# Editing a helical minibinder against a phage-type minor tail protein

The site on this target, a minor tail protein from a Phycisphaerae bacterium, posed a problem of mixed chemistry. Its strands presented nonpolar and polar side chains close together, beside a loop rich in aspartate. Covering such a surface sheds water from both kinds of group, which is favorable for one and potentially costly for the other.

Target sequence: MANATKVSGTEVQASMIGLDVYMVQIVLGGTESQPVTLDTGFRSVAHVQATWADADIDAGAPIVTVSSGGVLSIESTADITGSGNSVWVLVFGYRG

Starting binder, 80 residues: SEYYKEILKLAKSGDFKAANKLMNEALKKAEKGEFSREELEKIFLAMVEVDVIYSEKKGGKISKSNFEILKKFLELLKNQ

Modelled complex:
Amino acid sequence: MANATKVSGTEVQASMIGLDVYMVQIVLGGTESQPVTLDTGFRSVAHVQATWADADIDAGAPIVTVSSGGVLSIESTADITGSGNSVWVLVFGYRG
Amino acid sequence: SEYYKEILKLAKSGDFKAANKLMNEALKKAEKGEFSREELEKIFLAMVEVDVIYSEKKGGKISKSNFEILKKFLELLKNQ
Repeated sequence: MANATKVSGTEVQASMIGLDVYMVQIVLGGTESQPVTLDTGFRSVAHVQATWADADIDAGAPIVTVSSGGVLSIESTADITGSGNSVWVLVFGYRG
Repeated sequence: SEYYKEILKLAKSGDFKAANKLMNEALKKAEKGEFSREELEKIFLAMVEVDVIYSEKKGGKISKSNFEILKKFLELLKNQ
């Protein structure tokens, strides 16, 4: 699995009472490099959401799996051609 | 404030346009500093739940306008 390529300037982190939040846009282009791995820096993940950044993509949301601790595995449900397709990933968890 | 309750109520009833309008109103008030940290967190979590409800009702699709509001709200939480 290849490490996810993050879109520059899109990372957001916040700490709430009892919950940490991380959001980033990653590249998910073509089927040859999937799934991709995203290390959130969390000890554990409570919830994750992913959505295509381009509103014109009419495919189901990407599949996100928590592999180990705070590491996510992300892959497309459809054959999305073209480099530069990107995904917003929103993660709730605990950094410890 | 009851923003988080009303936002959820509208989304659960399927009125996503009204929920989006109320989310944007909450964002504008939050930008003016009108909410406590605790209320900001409740509103943010409600906005996340709206995205979940929308996706469930729309076959896995995401409302881009709702997600943009959510991103802006997260930036406010980061800066407090």

All structures and binding outcomes were computed, and none was measured.

Initially, binder helix 3 lay against target M16, V21, L90 and F92, and helix 4 against V12, V21, M23, T51 and W88. The loop between these helices reached the target's acidic loop. Each trial edited the binder and was compared with the parent, the best design up to that point.

## Trial 1: L70I and E75K

L70I with E75K was expected to raise affinity for the target. Both sites lay in helix 4 and kept their contacts: position 70 grazed target L90, and position 75 rested against V12. Elsewhere, binder D51 gained a hydrogen bond to target Q49, while binder L45 left F92. These contacts did not clearly explain the gain. Both edits were carried forward.

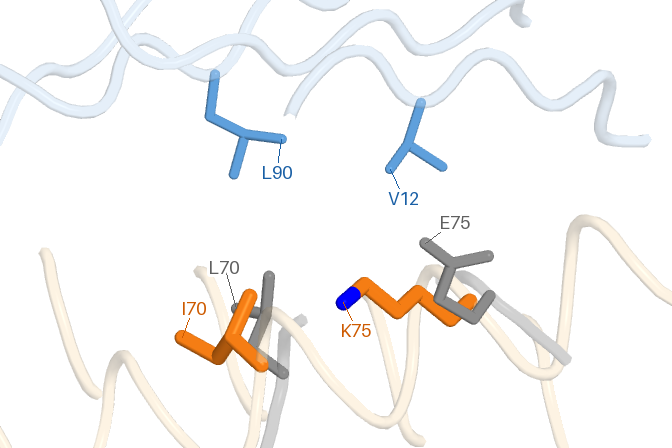
E75K and L70I near target V12 and L90, with old side chains in gray, new ones in orange and target residues in blue. Here and below, any dashes link polar atoms that lie close in one sampled model; the text follows the consensus of the predictions, so the two can differ.

## Trial 2: L45F, I62T and K64Y

One would expect the L45F, I62T and K64Y variant to bind more weakly than the parent. In a shifted pose, F45 in helix 3 reached target L19 and F92 as well as M16. In the loop, T62 kept T51, lost A61 and formed a backbone hydrogen bond with W52. Y64 in helix 4 lost the lysine's contact with target A55, and the salt bridge from binder K61 to target D58 disappeared. The losses may have outweighed the additions, and the parent was retained.

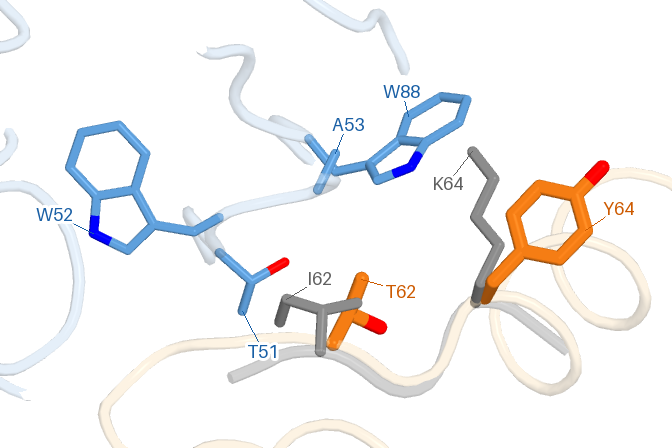
I62T and K64Y near target T51, W52, A53 and W88, with the old binder laid onto the new pose.

## Trial 3: E41H and F44R

In the prediction, E41H with F44R seemed to hurt greatly, leaving no reliable binding pose. In the parent's helix 3, E41 had touched target M16 and hydrogen-bonded to the I17 backbone, while F44 had covered M16, V21 and F92. Arginine plausibly suited that nonpolar patch poorly, and histidine may have lost the hydrogen bond. Neither edit was kept.

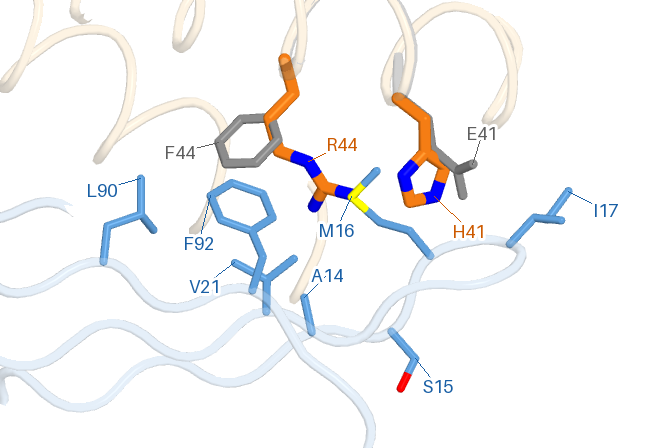
F44R and E41H near target M16, I17, V21 and F92, with the variant laid onto the parent's pose.

## Trial 4: F44Y, I62F and L74F

If F44Y, I62F and L74F were made, binding would probably be severely compromised. This variant could not be placed on the target with confidence and was discarded. Previously, F44 had met target M16, V21 and F92, I62 had met T51 and A61, and L74 in helix 4 had met V12, V21 and M23. Every replacement was larger, so crowding was a possible cause, as was burial of the tyrosine hydroxyl.

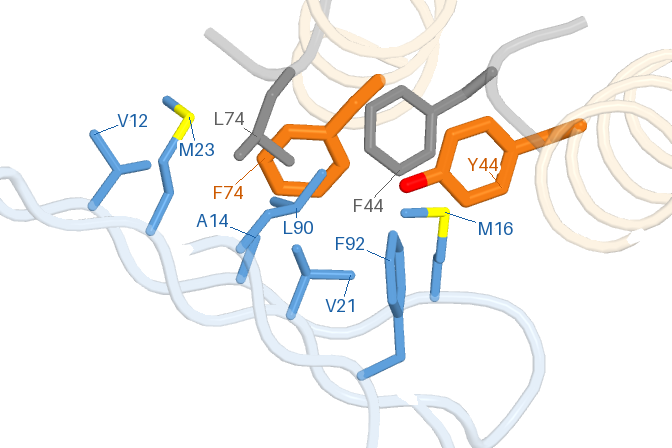
L74F and F44Y near target V12, M16, V21, M23 and F92.

## Trial 5: V48E and K71I

The predicted effect of V48E with K71I was a decrease in binding. The partners stayed the same: target F92 for position 48 in helix 3, and M23 and W88 for position 71 in helix 4. Setting a carboxylate against an aromatic ring may have cost hydration without supplying a hydrogen bond, although K71I could also have contributed. The parent stood.

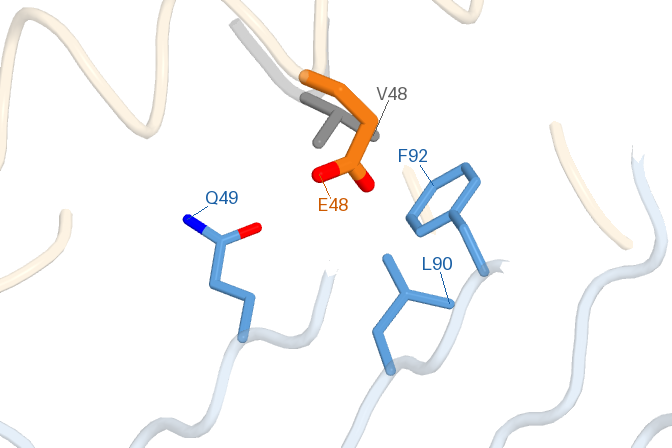
V48E near target Q49, L90 and F92.

## Trial 6: I62P and F67Q

I62P with F67Q was expected to strengthen binding. The pose shifted, and position 62 moved from target T51 and A61 to W52 and A53. In helix 4, F67 had leaned on T51 and W88. Q67 kept the W88 contact and hydrogen-bonded to both T51 and the W52 backbone. Binder D51 also switched its hydrogen bond from target Q49 to T51. The amide appeared to satisfy polar groups that a phenyl ring could only cover, and proline may have steadied the loop. Both edits entered the parent.

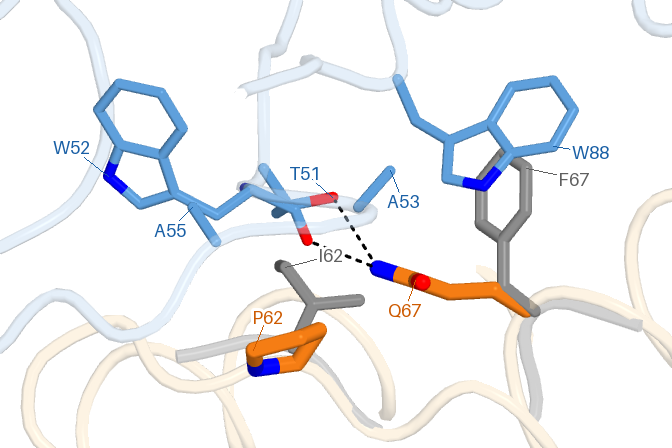
F67Q and I62P near target T51, W52, A53 and W88, with the old binder laid onto the new pose.

## Trial 7: S55Q and K71Q

One would expect the S55Q and K71Q variant to bind far more weakly than the parent. No dependable pose emerged, and the variant was dropped. S55 in helix 3 had only brushed target T51 and A61, whereas K71 had lain against M23 and W88. A longer side chain at 55 might have lacked room, but this trial could not separate the edits.

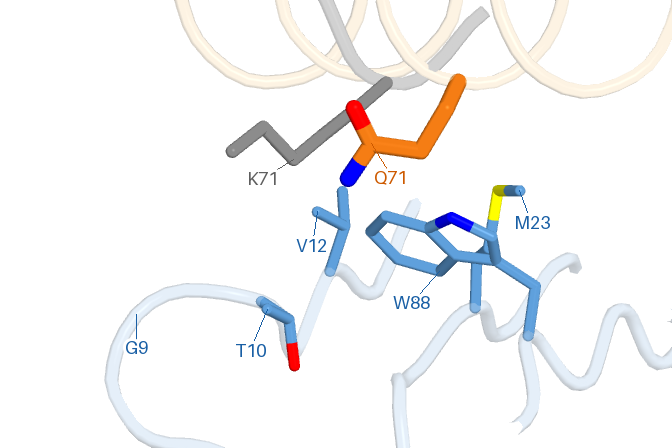
K71Q near target T10, V12, M23 and W88.

## Trial 8: V48A, G59P and K71Q

V48A, G59P and K71Q together seemed to help predicted binding greatly. Q71 kept target M23 and W88, added V12 and hydrogen-bonded to the T10 backbone. Position 48 gave up contact with L90, and its backbone hydrogen-bonded to Q49. In the loop, P59 lost the glycine's backbone bond to target A59 and only skimmed the acidic loop.

Binder F44 traded M16 for L90, while V52 and S55 settled against target Q49 and T51, respectively. The smaller alanine may thus have let helix 3 seat more closely. Since K71Q also appeared in trial 7, either S55Q had caused that loss or Q71 depended on its companions here. All three edits were carried forward.

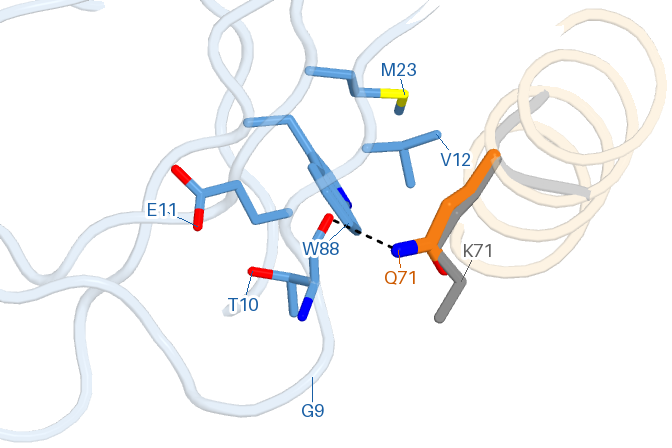
K71Q among target T10, V12, M23 and W88.

## Trial 9: E41P and A48M

If E41P and A48M were introduced, binding would probably be badly impaired. The prediction gave no trustworthy pose. E41 had touched target M16 and I17 and bonded to the I17 backbone, a role that proline could not fill with its side chain. Proline may also have distorted helix 3, while methionine added bulk where A48 had approached target Q49. Both edits were discarded.

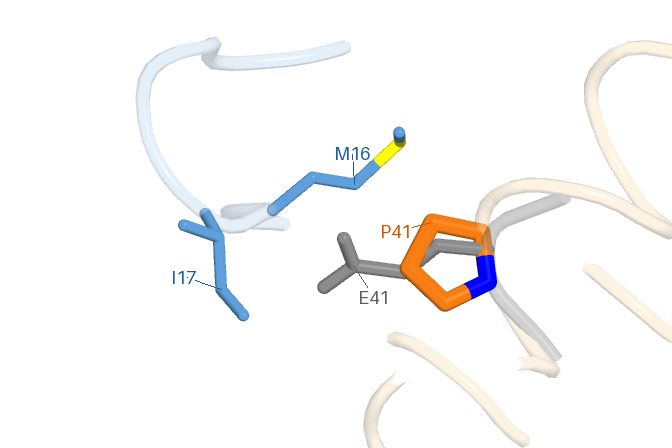
E41P near target M16 and I17, with the variant laid onto the parent's pose.

## Trial 10: K28E, A48V and Q67I

K28E, A48V and Q67I produced a large decrease in predicted binding. Position 28 in helix 2 had no stable target contact before or after. V48 touched target L90 and F92 but lost the backbone bond to Q49, and binder F44 returned from L90 to M16. I67 kept W88 but lost the bonds to T51 and W52. Added nonpolar contact apparently did not repay the missing hydrogen bonds, and the parent was retained.

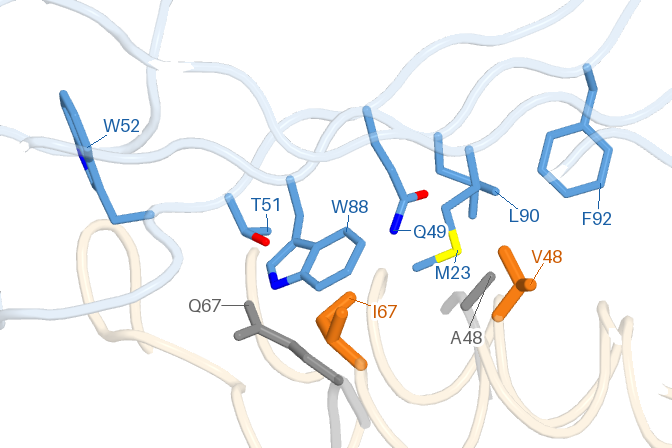
Q67I and A48V near target Q49, T51, W52, W88, L90 and F92.

## Trial 11: F44L and Q67E

F44L with Q67E was expected to lower affinity sharply. L44 merely grazed target M16, abandoning the phenylalanine's contacts with V21, L90 and F92. E67 touched M23 and W88 and still bonded to T51, but no longer to the W52 backbone. Binder D51 also lost target T51. Leucine was probably too small for the patch, and glutamate lacked the amide's hydrogen-bond donor. Neither edit was adopted.

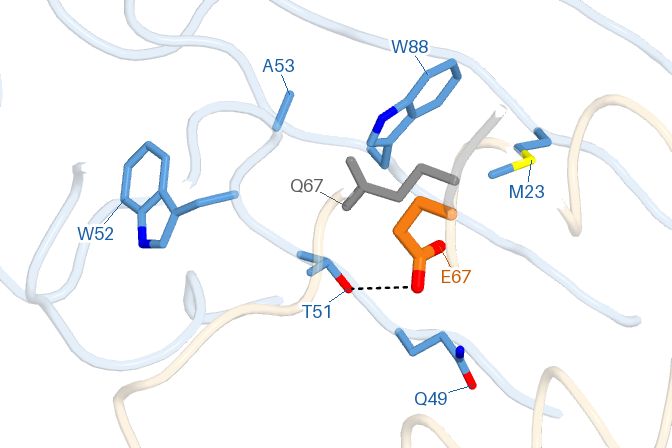
Q67E near target M23, T51, W52 and W88.

## Trial 12: R37W, P62I and L74F

One would expect the R37W, P62I and L74F variant to bind much more weakly than the parent. Its placement on the target was uncertain, and it was set aside. R37 in helix 3 had bonded to the target S15 backbone, P62 had met W52 and A53, and L74 had lain among V12, A14, V21 and M23. Both variants containing L74F lacked a reliable pose, which suggested limited room there without isolating the cause.

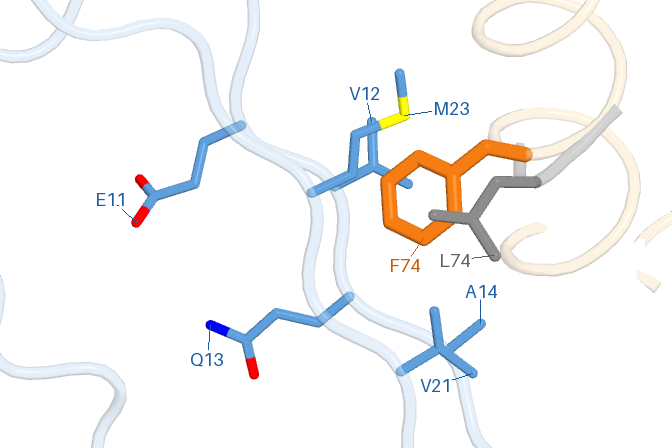
L74F near target V12, A14, V21 and M23, with the variant laid onto the parent's pose.

## Trial 13: A48V and Q71F

A48V with Q71F seemed to hurt predicted binding. F71 touched target T10, V12, M23 and W88, but could not reproduce the glutamine's hydrogen bond to T10. V48 again exchanged the Q49 bond for contact with L90 and F92, and binder D51 lost target T51. As in trial 10, the lost polar interactions offered a likely explanation. The parent was unchanged.

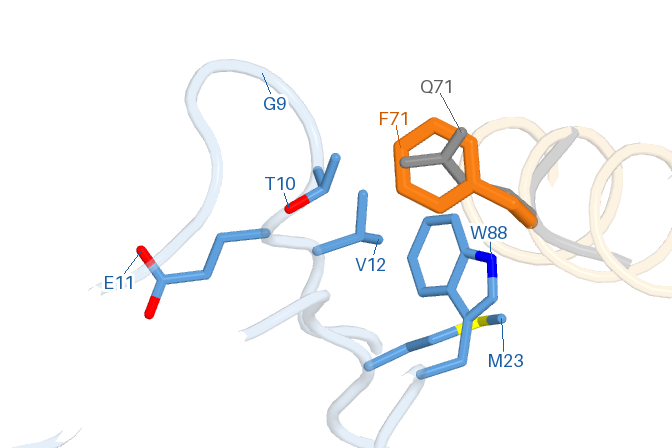
Q71F near target T10, V12, M23 and W88.

## Trial 14: Q67L and Q71M

If Q67L and Q71M were made, binding would probably be compromised. L67 lay against target M23 and W88, and M71 against T10, M23 and W88. The glutamines' hydrogen bonds to T10, T51 and W52 were gone, as was the bond from binder D51 to target T51. This suggested that the polar groups around W88 needed partners as well as cover. The glutamines were retained.

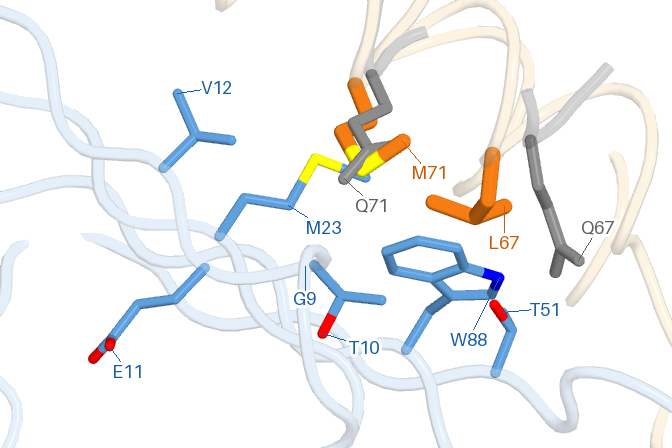
Q71M and Q67L near target T10, M23, T51 and W88.

## Trial 15: L76V and L77I

The computed effect of L76V with L77I was an increase in binding. Both lay in helix 4, where position 76 had no lasting target contact in either form. L77 had brushed target A14, and I77 lightly reached S15 and M16 as well. Elsewhere, binder R37 gained contact with target I17, and binder K64 with D54. The benefit may have been indirect, as the edited residues' contacts explained little. Both edits were carried forward.

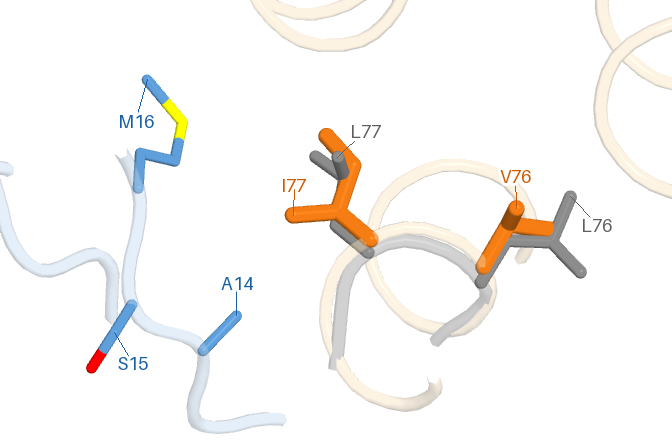
L77I and L76V, shown with target A14, S15 and M16.

## Trial 16: A48E and V52M

A48E with V52M was expected to reduce affinity substantially. E48 lost the backbone bond to target Q49 and lay against nonpolar L90, while M52 in helix 3 kept the valine's contact with Q49. Binder F44 lost V21 and gained M16, and R37 lost I17. Added bulk and a poorly placed charge may have unseated helix 3. The edits were not kept.

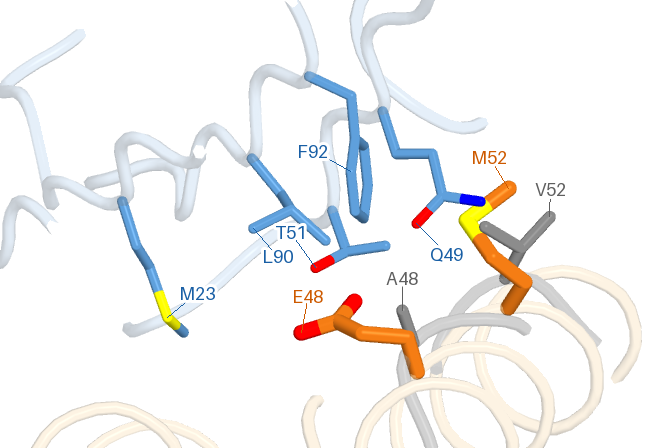
A48E and V52M near target Q49, L90 and F92.

## The final design

The best design came from trial 15 and carried V48A, G59P, I62P, F67Q, L70I, K71Q, E75K, L76V and L77I. It was predicted to bind far better than the starting binder, with a confidently modelled interface.

Final sequence: SEYYKEILKLAKSGDFKAANKLMNEALKKAEKGEFSREELEKIFLAMAEVDVIYSEKKPGKPSKSNQEIIQKFLKVIKNQ

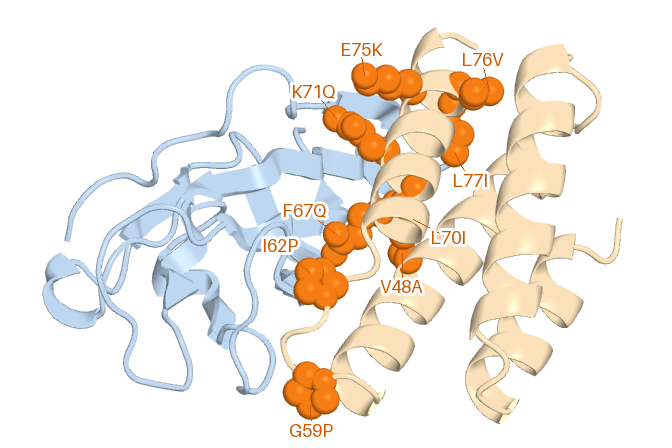
The final complex, with the target in pale blue, the binder in pale orange and side chains that differ from the start as orange spheres.

## What the predictions favored at this site

Every trial combined edits, so preferences at single positions remained inferences. The predictions favored two nonpolar anchors on the binder: phenylalanine at 44, against target V21, L90 and F92, and leucine at 74, against V12, A14, V21 and M23. L45 extended this cover over M16 and F92. Alanine was favored at 48, where the backbone bonded to target Q49.

Around the anchors, the predictions favored hydrogen-bonding side chains. Binder Q67 and Q71 both touched target W88, with Q67 bonding to T51 and the W52 backbone, and Q71 to the T10 backbone. Binder R37 and E41 engaged the backbone at S15 and I17, and D51 bonded to target T51. Prolines at 59 and 62 accompanied gains in the binder's loop, and binder K61 and K64 formed salt bridges with target D56 and D54, respectively.

The predictions argued against replacing F44, enlarging L74, placing bulk or charge at 48, and exchanging Q67 or Q71 for nonpolar residues. Variants that lengthened S55 or removed the polar side chains at 37 or 41 also fared poorly.